Engineer: The target is a bacterial polynucleotide kinase: MVRKKPTVIFDFDGVINSYVSGWTGADNTPDPPVEGIREAIAQIRHYYRVVVVSSRCYQPGGIEAIRAWLDKYDIAVDDVTDEKPPAKVLVDDRAILFDGNATVLLDKINTFQPWTKRNKSNETGRRIKP

The starting nanobody, numbered sequentially along its chain: QVQLQESGGGLVQAGGSLRLSCAASGRTSGLHIVGWFRQAPGTEREFVAAIFWIVGSRYYADSVKGRFTISIDKAKNTVYLQMNSLKPEDTAVYYCAAARRLGSGYGYEYWGQGTQVTVSS

In silico complex, binder last:
């Protein structure tokens, strides 16, 4: 058993950052946080190392902009990096929960919607069709 | 596709209030987000407020939080911006904008013509 806190990777845009202005450059972060995310990350950090990895991190000024933005909103994380570390899980608004069935991946990709566009009634039911 | 029409702008004294309306028409099904942006002469257009159409979450620029409230009347396909405690710094042309997909290379696709708000001291 590893005694260090396991790592959770968080995406930035659409997870921590609300991204309501759309793309304005990797080094420009004009938007407010996702509601409740500061408190959620603070709670998670009691048990996990929280690392932010974003497409912004691969571009000039991106890491610095994210760090400054996190400081502005008093959101404490353990690292902001362009290297994806080994992690228990990723928190990402654009991810497919892979269930081991590769034959349905194209359909899942074609029908994917982020959390901000999903109907809540569709989130409460799971269709199991033999 | 989608047409957006702003209304409700005008001249108001500092400390006053205005309510802007953004009426959406055309193919409004599937909208993701509706937002308000503003631009004063000689400045870049800046984000003011937004509401996600389906989930209803609302977000505000720091400069207007606590003073402005965004809301939606889905039956009328209309988004409102209630602007209270107005300051001369709020003087700008206000634009309504909408997107079917925001993120991953997609931005606001539809823009209104703008409505002038002038706040006199």
């Amino acid at each position: 058993m590893v005694r260090k806190k396991p790592t959770v990777i968080f995406d930035f845009d659409g997870v921590i950052n609300s991204y309501v202005s759309g793309w304005t450059g990797a080094d420009n972060t004009p938007d407010p946080p996702v509601e409740g995310i500061r408190e959620a990350i603070a709670q998670i950090r009691h048990y996990y190392r929280v690392v932010v990895v974003s497409s912004r991190c691969y571009q000039p000024g991106g890491i610095e902009a994210i760090r400054a933005w996190l400081d502005k909103y008093d959101i404490a994380v353990d690292d902001v990096t362009d290297e994806k570390p080994p992690a228990k899980v990723l928190v990402d608004d654009r991810a497919i929960l892979f269930d081991g069935n590769a034959t349905v991946l194209l359909d899942k990709i074609n029908t994917f919607q982020p959390w901000t566009k999903r109907n809540k009634s569709n989130e409460t039911g799971r269709r199991i069709k033999p | 596709q989608v047409q957006l029409q702003e209304s409700g702008g005008g001249l108001v004294q500092a400390g006053g209030s205005l309510r802007l309306s953004c009426a959406a028409s055309g193919r409004t099904s599937g909208l993701h987000i509706v937002g308000w942006f503003r631009q004063a002469p000689g400045t870049e257009r800046e984000f003011v407020a937004a509401i996600f159409w389906i989930v209803g979450s609302r977000y505000y620029a720091d400069s207007v939080k606590g003073r402005f409230t965004i809301s939606i009347d889905k039956a009328k396909n209309t988004v409102y911006l209630q602007m209270n405690s107005l300051k001369p710094e709020d003087t700008a042309v206000y634009y309504c904008a909408a997107a079917r997909r925001l993120g991953s290379g997609y931005g606001y696709e539809y823009w209104g013509q703008g409505t002038q708000v002038t706040v006199s001291s």

Analyst: All structures and binding outcomes here are computed predictions, not measurements.

Engineer: Would you expect F to I at position 52, I to T at 54 and Y to L at 59, all in CDR2, to loosen the binder's hold?

Analyst: Yes, the predicted hold loosens greatly, and no reliable pose emerges. Originally F52 rests on target V20 and T116, I54 on K117 and N119, and Y59 on S18, V20, P32 and V34. Losing two aromatic rings may strip away too much surface.

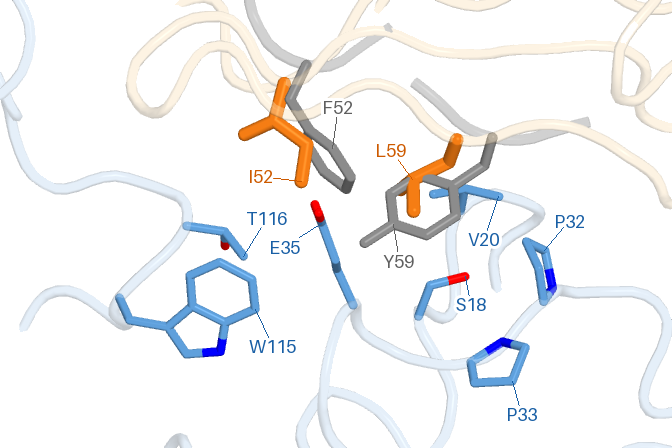
Y59L and F52I near target V20, P32 and T116, with old side chains gray, new ones orange and target residues blue. Each close-up shows one of several predicted models, with close polar atoms joined by dashes; the text goes by what most predictions agree on, which may be fewer bonds.

Engineer: Suppose we swap S to Y at 57 in CDR2, plus S to G at 104 and Y to S at 106 in CDR3. An upgrade?

Analyst: Yes, a predicted upgrade, and it becomes the current lead. S57 only grazes target W115, whereas tyrosine lays a broad ring against it. Position 104 stops brushing target Y19, and 106 has no lasting contact either way. The ring plausibly helps, though the three mutations share the credit.

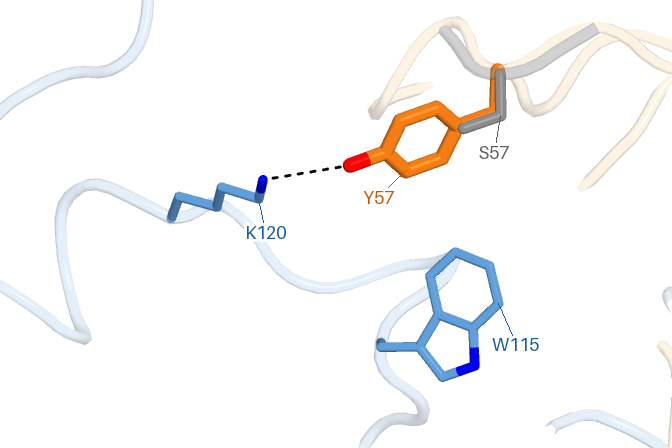
S57Y beside target W115 and K120.

Engineer: Would I to G at 54 likely compromise the hold?

Analyst: Unlikely; the predicted hold tightens, so we keep it. In the current lead, I54 merely skims target K117 and R118, and glycine makes no persistent contact. Contacts don't explain the gain, but glycine may let CDR2 bend more comfortably.

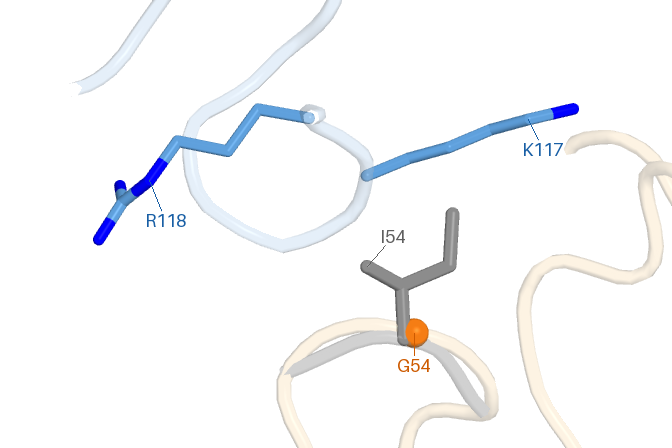
I54G near target K117 and R118.

Engineer: Would Y to F at 59, with L to F at 102 and Y to V at 108 in CDR3, loosen the hold?

Analyst: Yes, sharply in the prediction, with no dependable pose. In the current lead, Y59 and Y108 hydrogen-bond to the target backbone at E35 and V20 respectively, and both replacements lack a hydroxyl. L102 fits against target V20 and G22, where a ring might crowd.

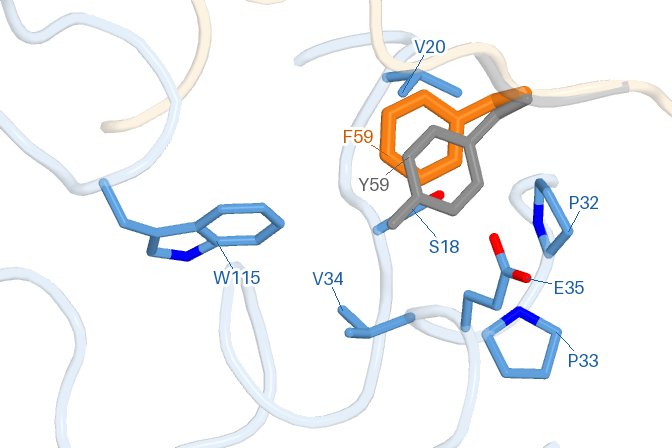
Y59F, overlaid on the earlier pose, near target V20, P32 and E35.

Engineer: Suppose we take F to I at 52 and Y to S at 57. Is that an upgrade?

Analyst: No, a large predicted downgrade, without a trustworthy pose. This removes the rings lying on target V20, T116 and W115. The starting design binds in the model with S57, so I suspect position 52 deepens the loss.

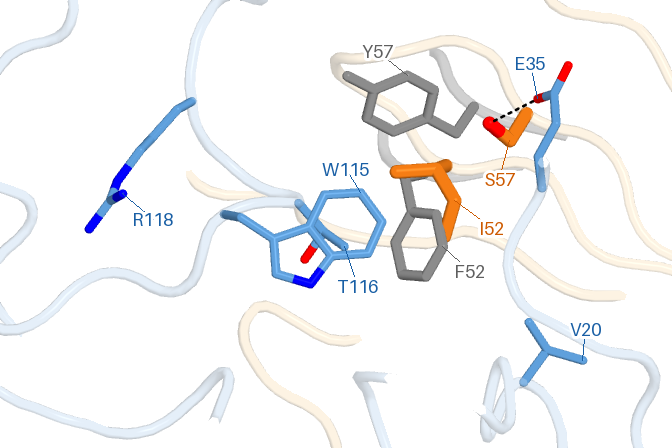
Y57S and F52I near target V20, W115 and T116.

Engineer: Would H to F at 32 in CDR1, Y to S at 57 and R to P at 101 in CDR3 compromise the hold?

Analyst: Yes, severely by prediction, leaving the pose uncertain. H32 leans on target T116 and K117 and hydrogen-bonds to T116, which phenylalanine's side chain cannot do. The ring at 57 goes too, and although R101 has no stable contact, proline could distort its loop.

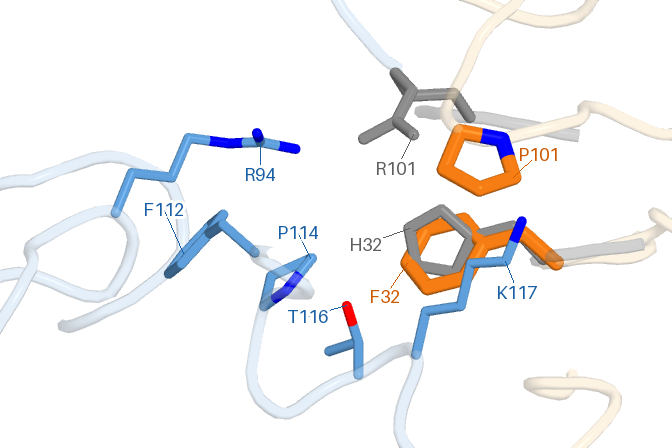
H32F and R101P, overlaid on the earlier pose, near target R94, T116 and K117.

Engineer: Would you expect G to D at 30 in CDR1 and F to T at 52 to loosen it?

Analyst: Yes, the modelled hold is far weaker, with no convincing pose. G30 hydrogen-bonds through its backbone to target K117, and adding a side chain might disturb that geometry. Small, polar threonine probably also covers target V20 poorly.

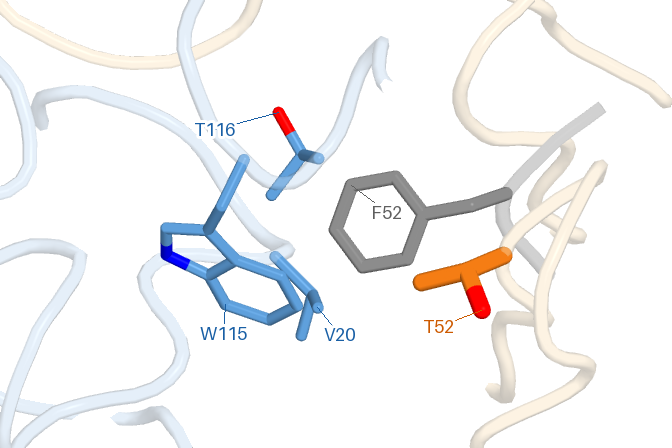
F52T near target V20, W115 and T116.

Engineer: Suppose we combine H to F at 32, I to A at 33 in CDR1, and L to V at 102. Better binding?

Analyst: No, much worse predicted binding, and the pose is unresolved. I33 and L102 both press on target V20, so shortening them could open gaps around it. Histidine's hydrogen bond to target T116 is forfeited as well.

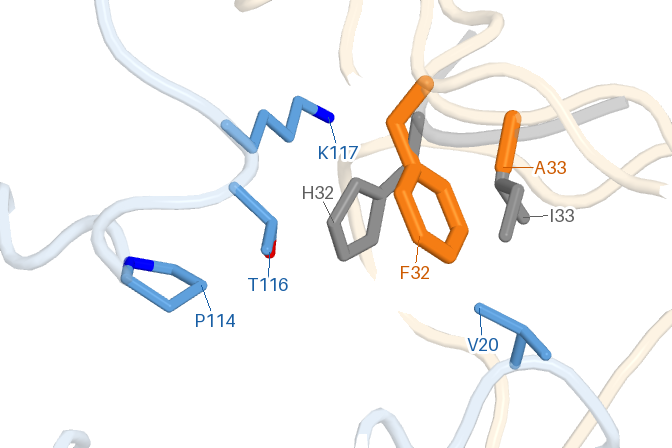
H32F and I33A, overlaid on the earlier pose, near target V20, T116 and K117.

Engineer: Would F to Y at 52, Y to F at 59 and G to D at 104 compromise the hold?

Analyst: Yes, heavily, according to the prediction. Y52 still meets target V20 and T116, and D104, like glycine, just brushes R94. F59, however, loses the hydrogen bond to the target's E35 backbone and the contact with V34. That suggests the hydroxyl matters, though it isn't tested alone.

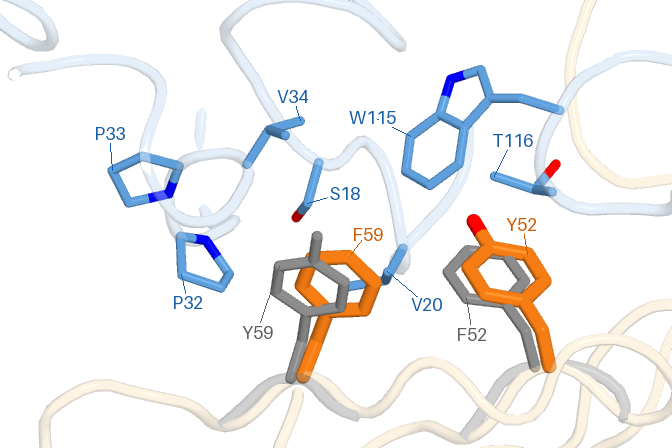
Y59F and F52Y near target V20, P32, V34 and T116.

Engineer: Would Y to Q at 57 by itself loosen the hold?

Analyst: Yes, the predicted hold loosens. Glutamine still touches target W115 and even adds a hydrogen bond to E35. I infer that a flat ring against tryptophan is worth more here than a polar bond that must compete with water.

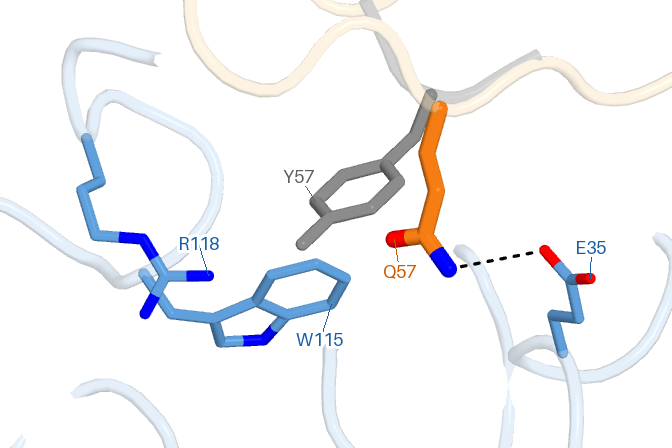
Y57Q near target E35, W115 and R118.

Engineer: Suppose we try I to L at 33 and G to T at 104. An upgrade?

Analyst: No, a steep predicted downgrade, with no credible pose. Leucine branches differently from isoleucine and may fit target V20 less well. G104 hardly reaches target R94, but threonine could restrict the loop's shape. Either might be responsible.

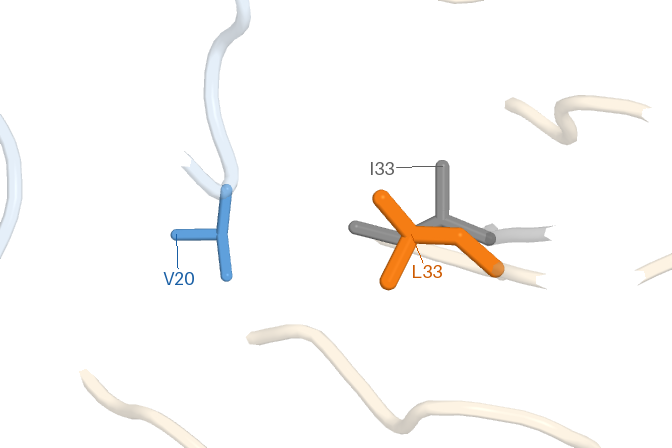
I33L beside target V20.

Engineer: Would R to Y at 100 and L to Y at 102, both in CDR3, compromise the hold?

Analyst: Yes, the computed hold drops greatly, and no pose is well supported. In the current lead, R100 has a backbone hydrogen bond with target K117, while L102 has one with R94 and nestles against V20 and G22. Two bulky rings may dislodge that arrangement.

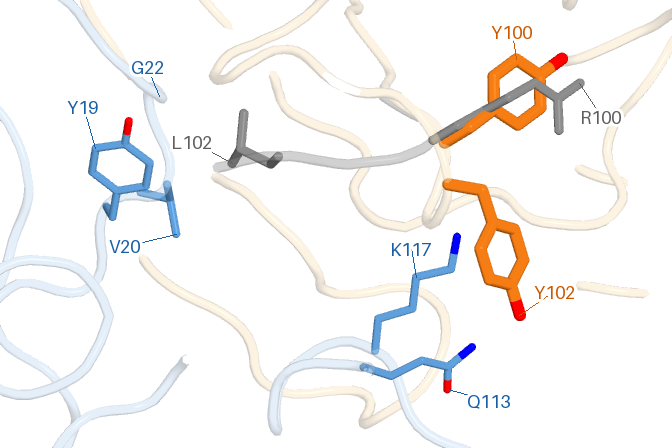
L102Y and R100Y, overlaid on the earlier pose, near target V20, G22 and K117.

Engineer: Would F to V at 52, Y to S at 57 and G to S at 103 in CDR3 loosen it?

Analyst: Yes, a great deal in the model, which finds no firm pose. G103 only skims target Y19 and R94. The likelier cost is again losing the rings against target V20, T116 and W115.

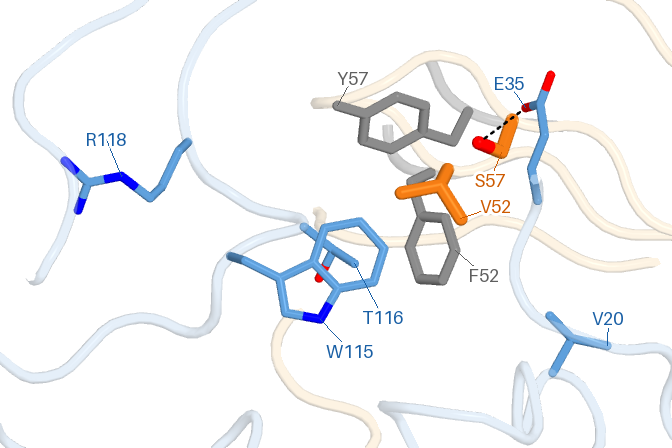
Y57S and F52V near target V20, W115 and T116.

Engineer: Suppose we swap V to I at 55 in CDR2 and R to Y at 100. An upgrade?

Analyst: Yes, a predicted upgrade, and it becomes the current lead. V55 sits on target T116, whereas I55 lies against K120 and forms a backbone-to-backbone hydrogen bond with R118. The binder's G54 gains another with target K120. Y100 gives up the bond to target K117 and only grazes it, so the CDR2 pairing is the likelier benefit. Tolerating Y100 here also casts suspicion on Y102 in the earlier variant.

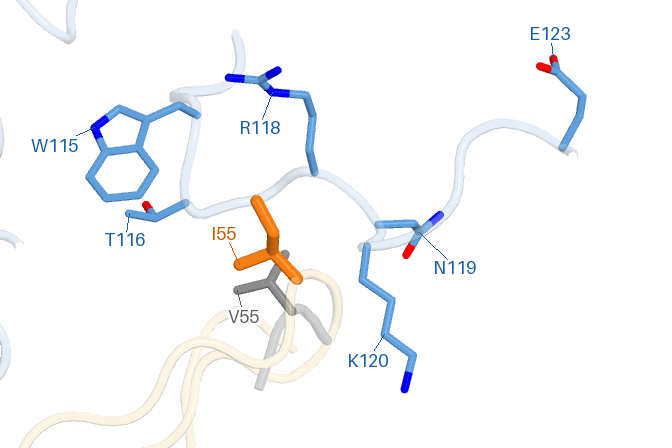
V55I near target T116, R118 and K120.

Engineer: Would F to Y at 52 with G to N at 104 compromise the hold?

Analyst: Yes, the predicted hold weakens. Both positions keep their contacts, 52 with target V20 and T116 and 104 faintly with R94, yet the binder's Y59 loses its bond to the target's E35 backbone. Either mutation might nudge the binder out of alignment.

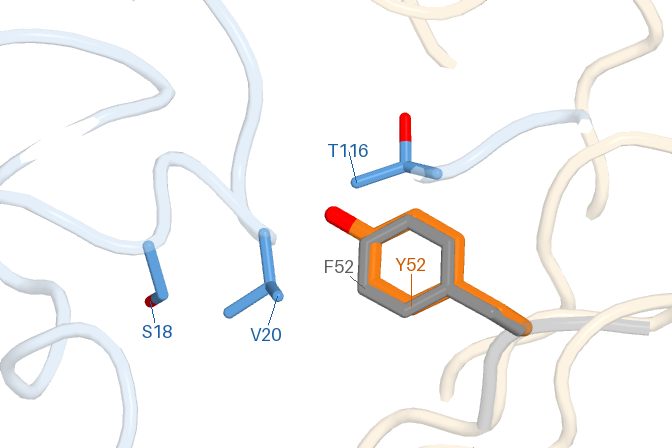
F52Y near target S18, V20 and T116.

Engineer: Would I to E at 55, Y to T at 57 and R to L at 58, all in CDR2, loosen it?

Analyst: Yes, the predicted loss is large. E55 settles on target W115 and T116, abandoning the R118 backbone bond and the K120 contact despite their positive charges. T57 lets go of target W115, and L58 loses arginine's faint touch on I128. Lost packing and backbone pairing probably add up.

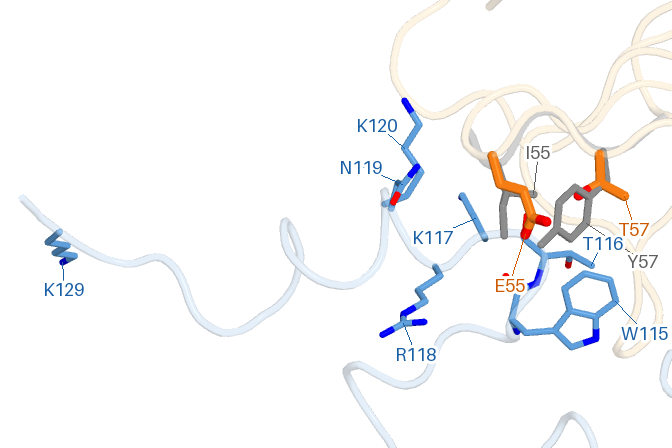
I55E and Y57T near target W115, T116, R118 and K120.

Engineer: Which design comes out best?

Analyst: The one carrying G54, I55, Y57, Y100, G104 and S106, with a confidently modelled interface and far better predicted binding than the start: QVQLQESGGGLVQAGGSLRLSCAASGRTSGLHIVGWFRQAPGTEREFVAAIFWGIGYRYYADSVKGRFTISIDKAKNTVYLQMNSLKPEDTAVYYCAAAYRLGGGSGYEYWGQGTQVTVSS

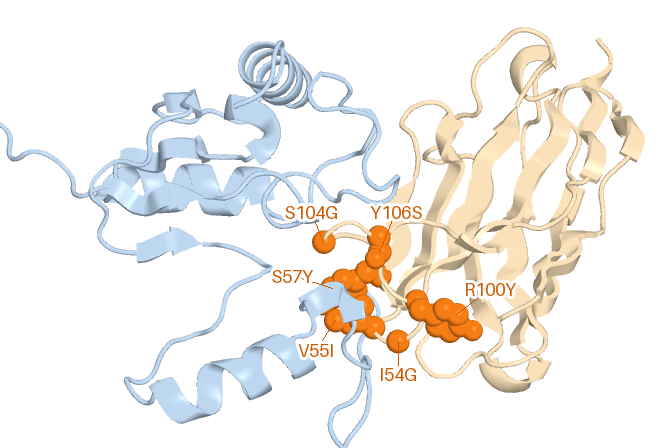
The final complex, with the target pale blue, the binder pale orange and side chains that differ from the start as orange spheres.

Engineer: What does this target want from a binder?

Analyst: The predictions favor a hydrophobic pocket around target V20, built from the binder's I33, F47, A50, F52, Y59 and L102. They favor tyrosines at 59 and 108 for hydrogen bonds to the target backbone, histidine at 32 for target T116, and an aromatic ring at 57 for target W115. Glycine at 54 and isoleucine at 55 suit backbone pairing with target K120 and R118. The framework's D62, never varied, forms a salt bridge with target K72.

They argue against trading the ring at 57 for a polar side chain, replacing F52, resizing L102 or removing the tyrosine hydroxyls, and they lean toward glycine at 104. Apart from glycine at 54 and the preference for tyrosine over glutamine at 57, these lessons rest on modelled contacts and combined mutations, so each remains an inference.